How does an antibody grip a helical surface where greasy side chains lie among charged ones? Covering the nonpolar patches is useful, but a charge stripped of water usually needs a partner in return. That is the problem posed by this target, a DNA-binding helix-turn-helix protein from the Terrabacteria group, possibly one domain of a longer chain.

Target sequence: MDDLDRYIAEQMKDPAFREEHERTRLEFALTELLITARMEQDLTQKELAEKSGVRQSNISRIEKGQAVPSLVTLDKIAKALGKEVQVSFV

Starting antibody Fv, heavy and light variable domains: VH: EVQLVESGGGVVQPGGSLRLSCVASGFTYSNPRMNWVRQAPGKGLEWVAFVIKLFNLQYYAESVRGRFTISRDDSKNTVFLQMDSLRPEDTAIYYCAKEAAVYPRGGFVSFIAHWGQGTLVTVSS VL: QSALTQPASVSGSPGQSITISCTGTTSDIEDADIGSWYQQHPGKAPKAIIFDVSFRPSGISNRFSGSKFGNTASLTISGLQAEDEADYYCAATNEHMITLFGGGTKVTVL

Structure prediction before any mutation:
């Protein structure tokens, strides 16, 4: 267990921290997906903004997990990346 | 405890090749970006490359693009750096570096949480 | 040329406080997150001492503190000790998740 894992484990003893950590897991996965997909297409945030019609500042906040995109915004971004959004429960 | 152990450094002539390995322990490779960072003698730190599991995305510094190839073998918890067409300016200590992502104030931040001990690559005739 | 500018050296006497600045240029750093610092003793690997401007990883002394105003981050070492003599690198992560390092600052304890 590294120092980061130890920090997280200690914070997970706090119910409020635990709930926030679990809530952000999907957001983290989304940010990693969006940044990586944009980089795969060799696009800057500005270029993605131009292709998607989503403001560059909003793309930046979404990629940092500082904002949660609406489904409409997510769809615009996905289409600009040549992707489609699929949703499932597992 | 997280440990990163680099190997494969050595002395090679210009135009030669070396393959560096970084074996990781003390964590799973479920999601982290793994990097190579180098430091020429008496100089600062220079990012070289990273690999992301998602899409198997590889990204390189311009100074090494086309000559170096980063790859990963998750079954061995190992990251590789294949270095071809080596030049004297590639002489450096090469560090394996593991990023961590944290959520300290309502946003995700990454930093290099763990560094290996480094392996020395010397390119000279 | 580094996208992050640090002074080449800073010195102080034991017990004093010193501050190392790290300033981004406007071109490659405008959307980058300047906020991590790494300490490197001679012959050793770097070690993270600050992330996200002001947070310390576990095991890092509270004598190390960080701040940021605009595109300038600062590392402050209070109660300077001989063991703090090392090279210090600031870093930012750009929009492609690439780590950009400053040129480094040599701290000398007089």
């Amino acid at each position: 267990m590294d120092d980061l894992d130890r920090y997280i484990a200690e914070q997970m003893k706090d119910p409020a921290f635990r709930e926030e950590h679990e809530r952000t897991r999907l957001e983290f996965a989304l940010t990693e997906l969006l940044i990586t997909a944009r980089m795969e297409q060799d696009l800057t945030q500005k270029e993605l903004a131009e292709k998607s019609g989503v403001r560059q500042s909003n793309i930046s906040r979404i990629e940092k997990g500082q904002a949660v995109p609406s489904l409409v915004t997510l769809d615009k971004i996905a289409k600009a990346l040549g992707k489609e959004v699929q949703v499932s429960f597992v | 405890e997280v440990q990163l152990v680099e190997s494969g450094g050595g002395v090679v002539q210009p135009g030669g090749s070396l393959r560096l390995s970084c074996v990781a322990s003390g964590f799973t490779y479920s999601n982290p970006r793994m990097n190579w960072v180098r430091q020429a003698p008496g100089k600062g730190l220079e990012w070289v490359a990273f690999v992301i599991k998602l899409f198997n995305l590889q990204y390189y510094a311009e100074s090494v693009r086309g000559r170096f190839t980063i790859s990963r073998d998750d079954s061995k918890n190992t990251v590789f750096l294949q270095m071809d067409s080596l030049r004297p300016e590639d002489t450096a200590i090469y560090y394996c570096a593991k990023e961590a992502a944290v959520y300290p104030r309502g946003g995700f931040v990454s930093f290099i949480a763990h560094w290996g001990q480094g392996t020395l690559v010397t390119v000279s005739s | 040329q580094s996208a992050l500018t640090q002074p080449a050296s800073v010195s102080g006497s034991p017990g004093q406080s010193i501050t190392i600045s790290c300033t981004g240029t406007t071109s490659d750093i405008e959307d980058a997150d300047i906020g991590s610092w790494y300490q490197q003793h001679p012959g050793k690997a770097p070690k993270a001492i600050i992330f996200d401007v002001s947070f310390r990883p576990s095991g890092i002394s509270n004598r190390f503190s960080g701040s940021k105003f605009g595109n300038t981050a600062s590392l402050t070492i209070s109660g300077l000790q001989a063991e703090d003599e090392a090279d210090y690198y600031c870093a930012a992560t750009n929009e492609h998740m690439i780590t950009l390092f400053g040129g480094g600052t040599k701290v000398t304890v007089l």

Every complex here is a model, and every outcome is a prediction drawn from such models rather than a measurement. Numbering runs sequentially along each chain, not by an antibody convention. Antibody residues are marked heavy or light.

At the start, heavy CDR-H2 lies along the target helix from Leu33 to Glu40, CDR-H3 reaches target Phe28 and Lys64, and light CDR-L3 meets target Arg38. Each variant is compared with the working design, the best so far, and its mutations are kept only if it ranks higher.

## Variant 1: light 31

Q: Light Asp31, in CDR-L1, only grazes target Gln56 and Lys64. What does light Asp31Ser do?

A: The variant ranks about level with the working design. Serine makes no lasting contact with the target, so the aspartate's charge probably contributes little at this edge.

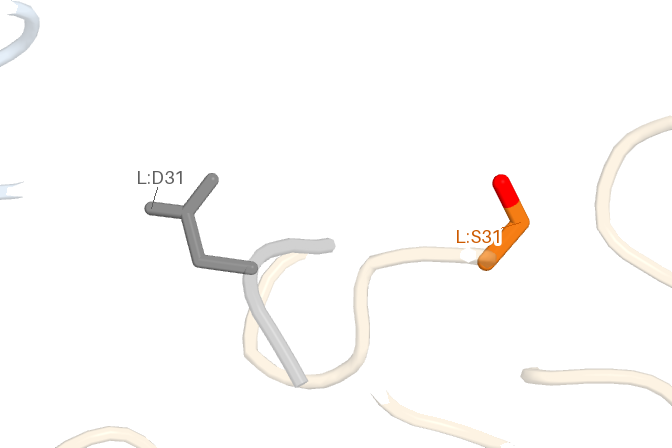
Light Asp31Ser, with the old binder overlaid on the new pose, has no target residue near enough to draw; close-ups show old side chains gray, new ones orange and target residues blue. Only one of the repeated predictions is pictured each time, with dashes for its possible hydrogen bonds; only those that persist from model to model count as bonds in the text.

## Variant 2: heavy 103

Q: Heavy Tyr103, in CDR-H3, rests against target Thr24. How does heavy Tyr103Thr fare?

A: It is computed to be neutral. The shorter threonine no longer holds any contact, which suggests that the ring's touch on Thr24 is dispensable.

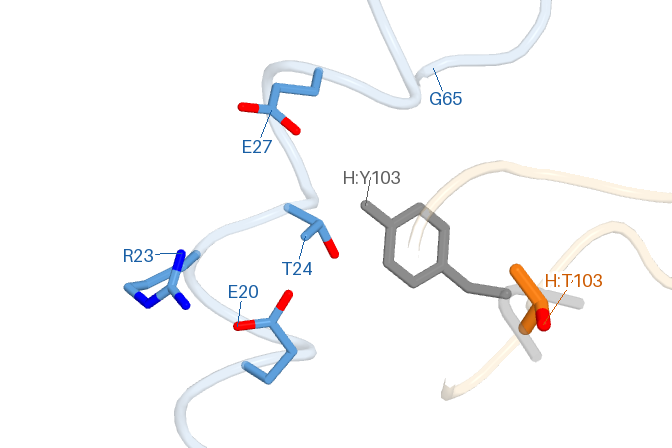
Heavy Tyr103Thr with target Glu20, Arg23, Thr24, Glu27 and Gly65.

## Variant 3: heavy 107

Q: Heavy Gly107, in CDR-H3, skims the target's Lys64, Gly65 and Gln66. What follows from heavy Gly107Tyr?

A: The ranking hardly moves. Tyrosine settles against target Lys64 and Gln66, so there is room for a ring, but covering these flexible polar side chains apparently earns little.

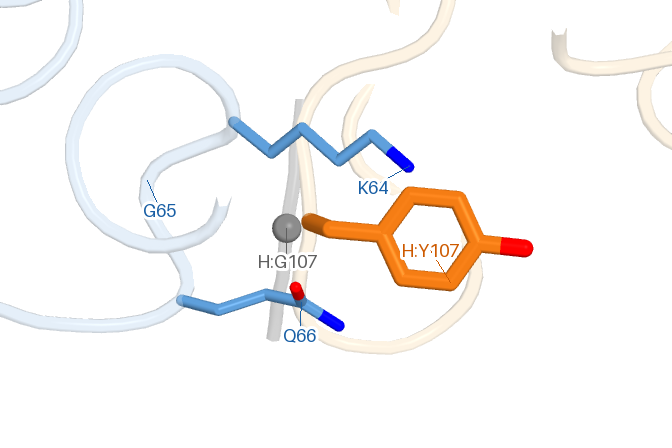
Heavy Gly107Tyr with target Lys64, Gly65 and Gln66.

## Variant 4: heavy 103

Q: Heavy Tyr103 still leans on target Thr24. What about an amide there, heavy Tyr103Asn?

A: The two designs are comparable by the score. Asparagine only brushes Thr24. As with threonine, giving up the ring has no evident cost.

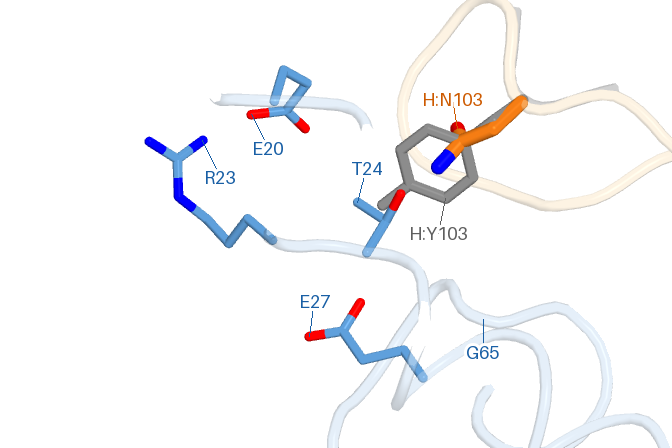
Heavy Tyr103Asn with target Glu20, Arg23, Thr24, Glu27 and Gly65.

## Variant 5: light 96

Q: Light His96, in CDR-L3, hydrogen-bonds to target Arg38 and lies against Met39. What does light His96Asn bring?

A: It gives a better predicted binder and becomes the working design. Asparagine keeps both interactions, while neighboring light Glu95 loses contact with target Thr44. The contacts do not explain the gain, though a compact, neutral amide may sit more easily beside the arginine.

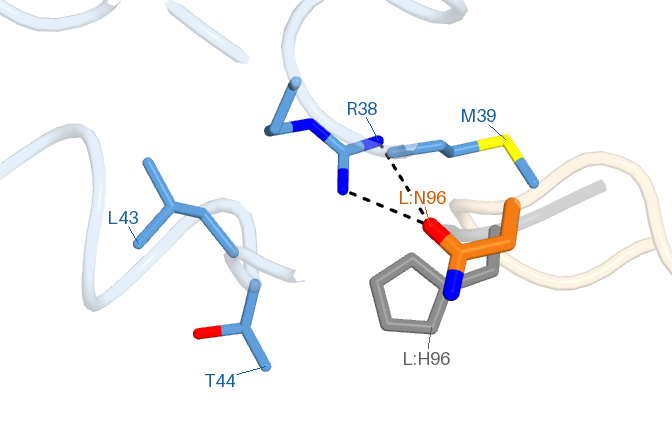
Light His96Asn with target Arg38, Met39, Leu43 and Thr44.

## Variant 6: heavy 114 and light 31

Q: Heavy His114, in CDR-H3, now touches and hydrogen-bonds to target Asp2, and light Asp31 grazes target Gln56. What comes of heavy His114Asn + light Asp31Ser?

A: The pair is computed to be about neutral. The asparagine hardly reaches Asp2, and the serine has no stable partner. A hydrogen bond to the target's terminus, which is probably mobile and exposed, seems to be worth little.

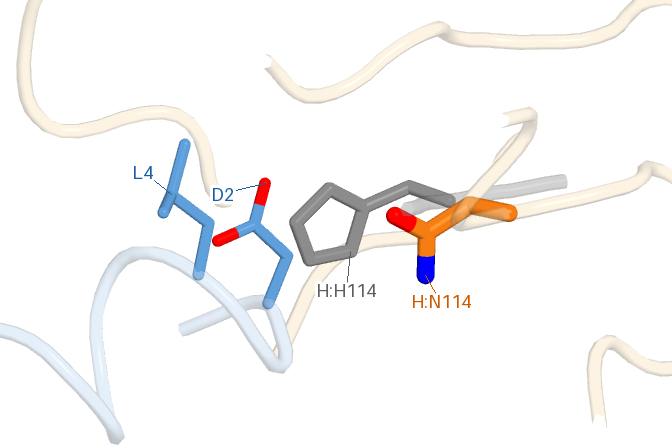
Heavy His114Asn with target Asp2 and Leu4.

## Variant 7: heavy 55

Q: Heavy Phe55, in CDR-H2, spreads over target Leu33, Thr36, Ala37 and Glu40. How does heavy Phe55Leu compare?

A: It ranks lower. Leucine keeps Thr36 and Ala37 but misses the other residues, although heavy Val102 picks up target Leu4 elsewhere. A flat ring probably covers this helix face better than a branched side chain does.

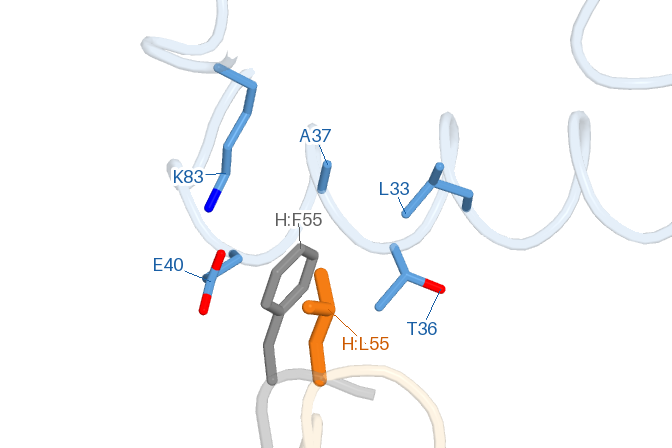
Heavy Phe55Leu with target Leu33, Thr36, Ala37, Glu40 and Lys83.

## Variant 8: heavy 107 and light 96

Q: Heavy Gly107 skims target Lys64 to Gln66, while light Asn96 hydrogen-bonds to target Arg38 and touches Met39. What happens with heavy Gly107Asp + light Asn96Val?

A: The variant is a much poorer predicted binder. It cannot be placed reliably on the target, so there are no new contacts to read. Valine's side chain cannot hydrogen-bond to Arg38, and aspartate adds negative charge toward an acid-rich target. Either or both could be responsible.

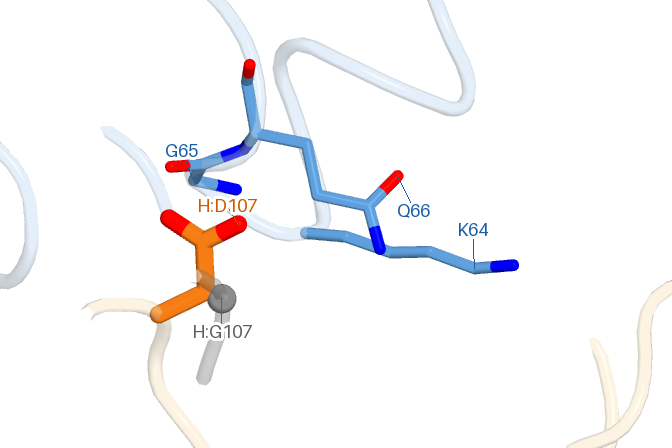
Heavy Gly107Asp, overlaid on the earlier design's pose, with target Lys64, Gly65 and Gln66.

## Variant 9: heavy 101

Q: Heavy Ala101, in CDR-H3, sits against target Phe28. What is the effect of heavy Ala101Arg?

A: It is computed to be favorable and joins the working design. Arginine stays against Phe28, lies along target Glu32 and forms a salt bridge with it. It also hydrogen-bonds to target Thr31 and the backbone of Glu63. The likely reason is a double fit: the carbon stem suits the aromatic patch, and the charged tip reaches oxygens that alanine cannot.

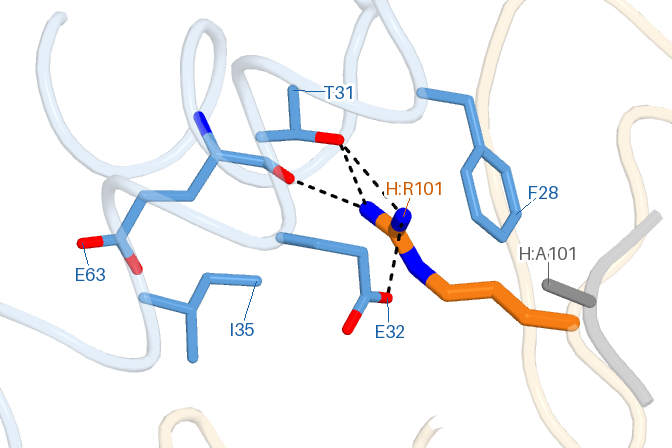
Heavy Ala101Arg with target Phe28, Thr31, Glu32, Ile35 and Glu63.

## Variant 10: heavy 33 and 52

Q: Heavy Arg33, in CDR-H1, also forms a salt bridge with target Glu32, and heavy Ile52, in CDR-H2, just reaches target Thr36. Where does heavy Arg33Tyr + heavy Ile52Tyr land?

A: It ranks far lower. Heavy Tyr33 finds no lasting partner, while heavy Tyr52 hydrogen-bonds to Glu32 and presses against it and Thr36. Heavy Leu54 loses target Leu33 and Thr36, and heavy Phe55 loses Ala37. Lost charge and a crowded CDR-H2 are both plausible causes.

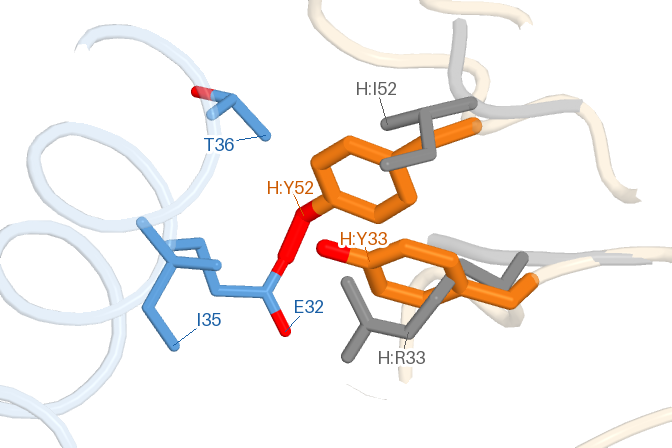
Heavy Arg33Tyr + heavy Ile52Tyr with target Glu32, Ile35 and Thr36.

## Variant 11: heavy 55 and light 31

Q: Heavy Phe55 covers target Leu33, Thr36, Ala37 and Glu40, and light Asp31 grazes target Gln56. How does heavy Phe55Tyr + light Asp31Asn turn out?

A: The pair is superior by the score, and both mutations are carried forward. Tyrosine keeps all but Leu33, asparagine still only grazes Gln56, and heavy Phe27 gains contact with target Asp5. A hydroxyl-bearing ring may suit the polar surroundings of Glu40, or shedding a negative charge may help. Neither mutation is tested alone, so the credit cannot be assigned.

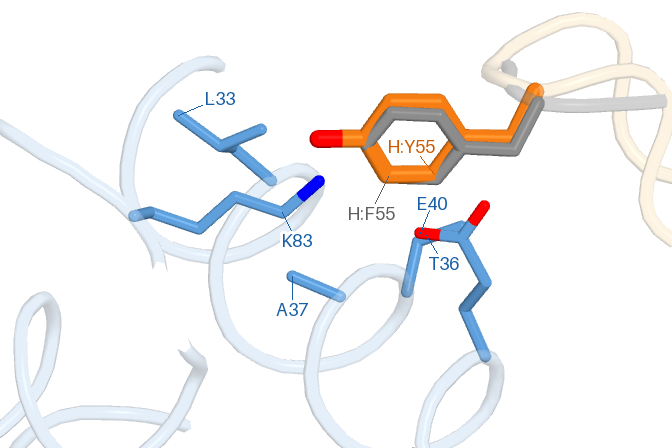
Heavy Phe55Tyr with target Leu33, Thr36, Ala37, Glu40 and Lys83.

## Variant 12: heavy 33 and 55

Q: Heavy Arg33 pairs with target Glu32, and heavy Tyr55 lies over target Thr36, Ala37 and Glu40. What results from heavy Arg33Tyr + heavy Tyr55Leu?

A: The combination is computed to be strongly unfavorable. Heavy Tyr33 touches and hydrogen-bonds to Glu32, but heavy Arg101 loses its salt bridge there, so neither arginine's charge pairing survives. Leucine reaches the same residues as the ring it replaces, though perhaps less snugly. A new hydrogen bond from heavy Tyr59 to target Asp42 does not make up the difference.

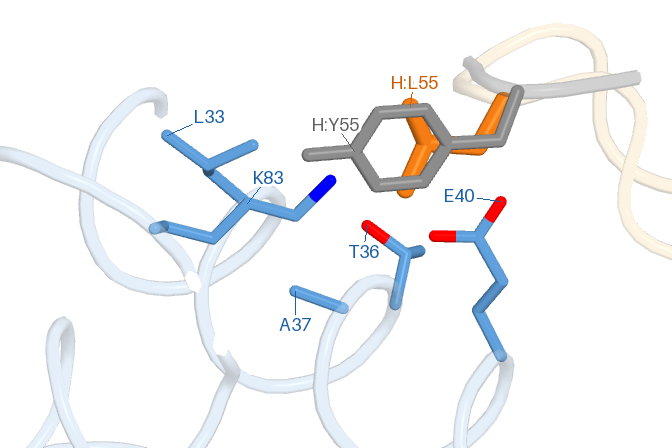
Heavy Tyr55Leu with target Leu33, Thr36, Ala37, Glu40 and Lys83.

## Variant 13: heavy 33 and 52

Q: Heavy Arg33 still bridges to target Glu32, and heavy Ile52 brushes target Thr36. With heavy Tyr55 and light Asn31 in place, how does heavy Arg33Tyr + heavy Ile52Tyr fare?

A: It is far inferior by the score, and the antibody sits differently on the target. Heavy Tyr33 scarcely reaches Glu32, while heavy Tyr52 hydrogen-bonds to it and meets Thr36. Heavy Leu54 again comes away from target Leu33 and Thr36, suggesting that the added bulk unseats CDR-H2 despite new contacts elsewhere.

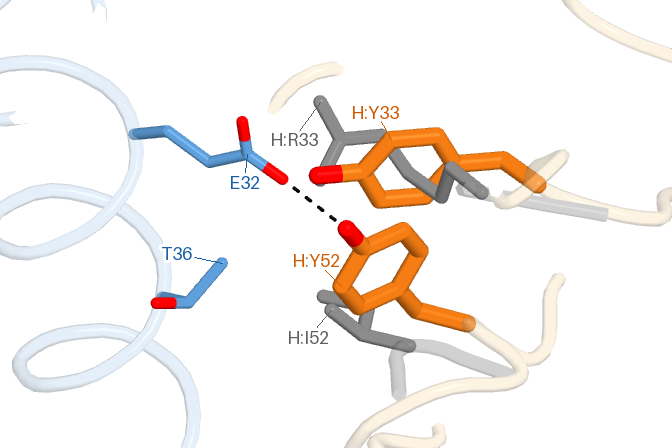
Heavy Arg33Tyr + heavy Ile52Tyr with target Glu32 and Thr36.

## Variant 14: heavy 33

Q: Heavy Arg33 forms its salt bridge with target Glu32. What does heavy Arg33Tyr do alone?

A: It makes a poorer predicted binder. Tyrosine lies against Glu32 and hydrogen-bonds to it, while heavy Arg101 loses its own salt bridge there. A neutral donor seems an inadequate substitute for positive charge. The drop is smaller than in variants 12 and 13, implying that heavy Tyr55Leu and heavy Ile52Tyr each add a cost alongside this mutation.

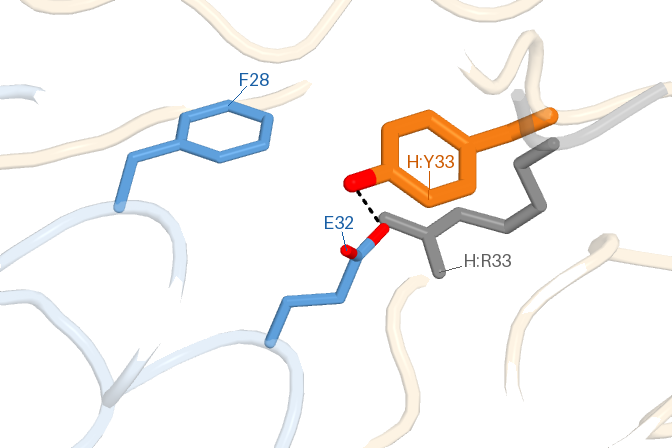
Heavy Arg33Tyr with target Phe28 and Glu32.

## Variant 15: heavy 101 and light 96

Q: Heavy Arg101 engages target Phe28, Thr31, Glu32 and Glu63, while light Asn96 holds target Arg38 and Met39. What about heavy Arg101Tyr + light Asn96Met?

A: The variant ranks much lower, and the antibody moves on the target. Tyrosine retains only Phe28, and methionine lies against target Leu43 and Thr44 instead of the former partners. Heavy Arg33 also loses its salt bridge to Glu32. Giving up polar anchors in both chains probably explains the fall, though their shares cannot be separated.

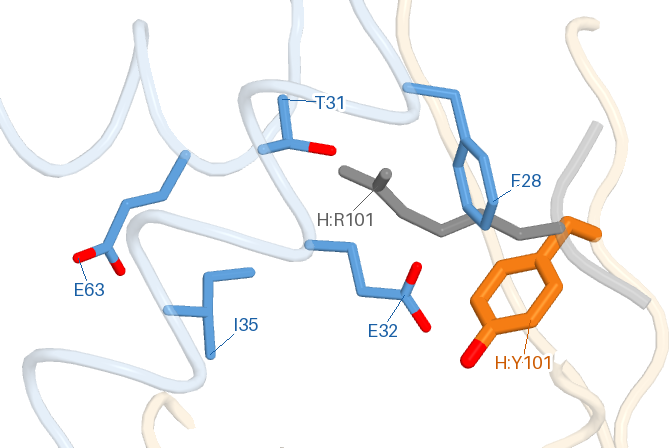
Heavy Arg101Tyr with target Phe28, Thr31, Glu32, Ile35 and Glu63.

## Variant 16: heavy 103

Q: Heavy Tyr103 now rests on target Glu20 and Thr24. What does removing its hydroxyl, heavy Tyr103Phe, do?

A: It is an equally good predicted binder, or nearly so. Phenylalanine keeps the same partners, so the hydroxyl appears unnecessary. Elsewhere, heavy Glu99 comes near the like-charged target Glu32 and heavy Phe108 gains target Thr31, with no clear net effect.

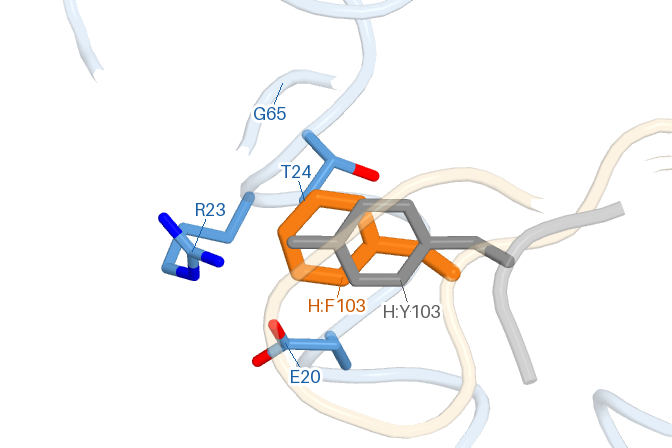
Heavy Tyr103Phe with target Glu20, Arg23, Thr24 and Gly65.

## Variant 17: heavy 54

Q: Heavy Leu54, in CDR-H2, nestles against target Leu33 and Thr36. How does heavy Leu54Met compare?

A: It ranks about the same. Methionine covers the same residues, suggesting that either medium-sized nonpolar side chain serves. A few contacts appear elsewhere without changing the outcome.

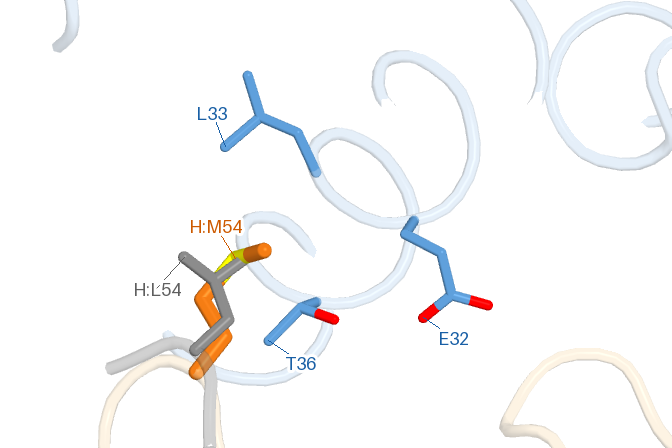
Heavy Leu54Met with target Glu32, Leu33 and Thr36.

## What the predictions favor

The best design is variant 11, which carries heavy Phe55Tyr + heavy Ala101Arg + light Asp31Asn + light His96Asn. It ranks far higher than the start, and its interface is modeled with confidence.

Final sequence: VH: EVQLVESGGGVVQPGGSLRLSCVASGFTYSNPRMNWVRQAPGKGLEWVAFVIKLYNLQYYAESVRGRFTISRDDSKNTVFLQMDSLRPEDTAIYYCAKEARVYPRGGFVSFIAHWGQGTLVTVSS VL: QSALTQPASVSGSPGQSITISCTGTTSDIENADIGSWYQQHPGKAPKAIIFDVSFRPSGISNRFSGSKFGNTASLTISGLQAEDEADYYCAATNENMITLFGGGTKVTVL

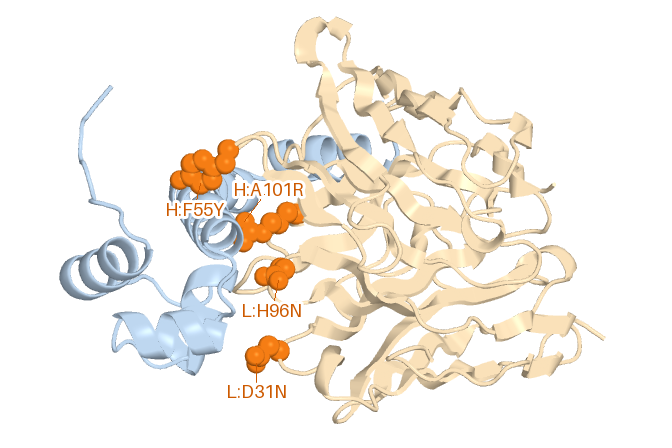
The final complex, with the target pale blue, the antibody pale orange and side chains that differ from the start as orange spheres.

The predictions favor positive charge at target Glu32, supplied by arginines at heavy 33 and 101, the latter also reaching target Phe28, Thr31 and Glu63. Along the helix from target Leu33 to Glu40, they favor an aromatic ring at heavy 55 and leucine or methionine at heavy 54. Beside target Arg38, they favor a compact hydrogen-bonding residue at light 96, with asparagine ahead of histidine.

Other modeled supports are never mutated, so their importance is inferred. Heavy Phe50, Leu57 and Tyr59 surround target Met39, light Met97 covers Ile35, and heavy Phe108 spans Phe28 and the Lys64 region. Light Glu95 and Asp33 supply negative charge to target Arg38 and Lys64, respectively.

Heavy 103, heavy 114 and light 31 appear tolerant, and heavy 107 accepts tyrosine. The predictions argue against tyrosine at heavy 33 and leucine at heavy 55. On evidence from paired mutations only, they also discourage tyrosine at heavy 52 or 101, aspartate at heavy 107 and nonpolar side chains at light 96. Above all, they favor keeping the helix covered while leaving target Glu32 and Arg38 with their charged and polar partners.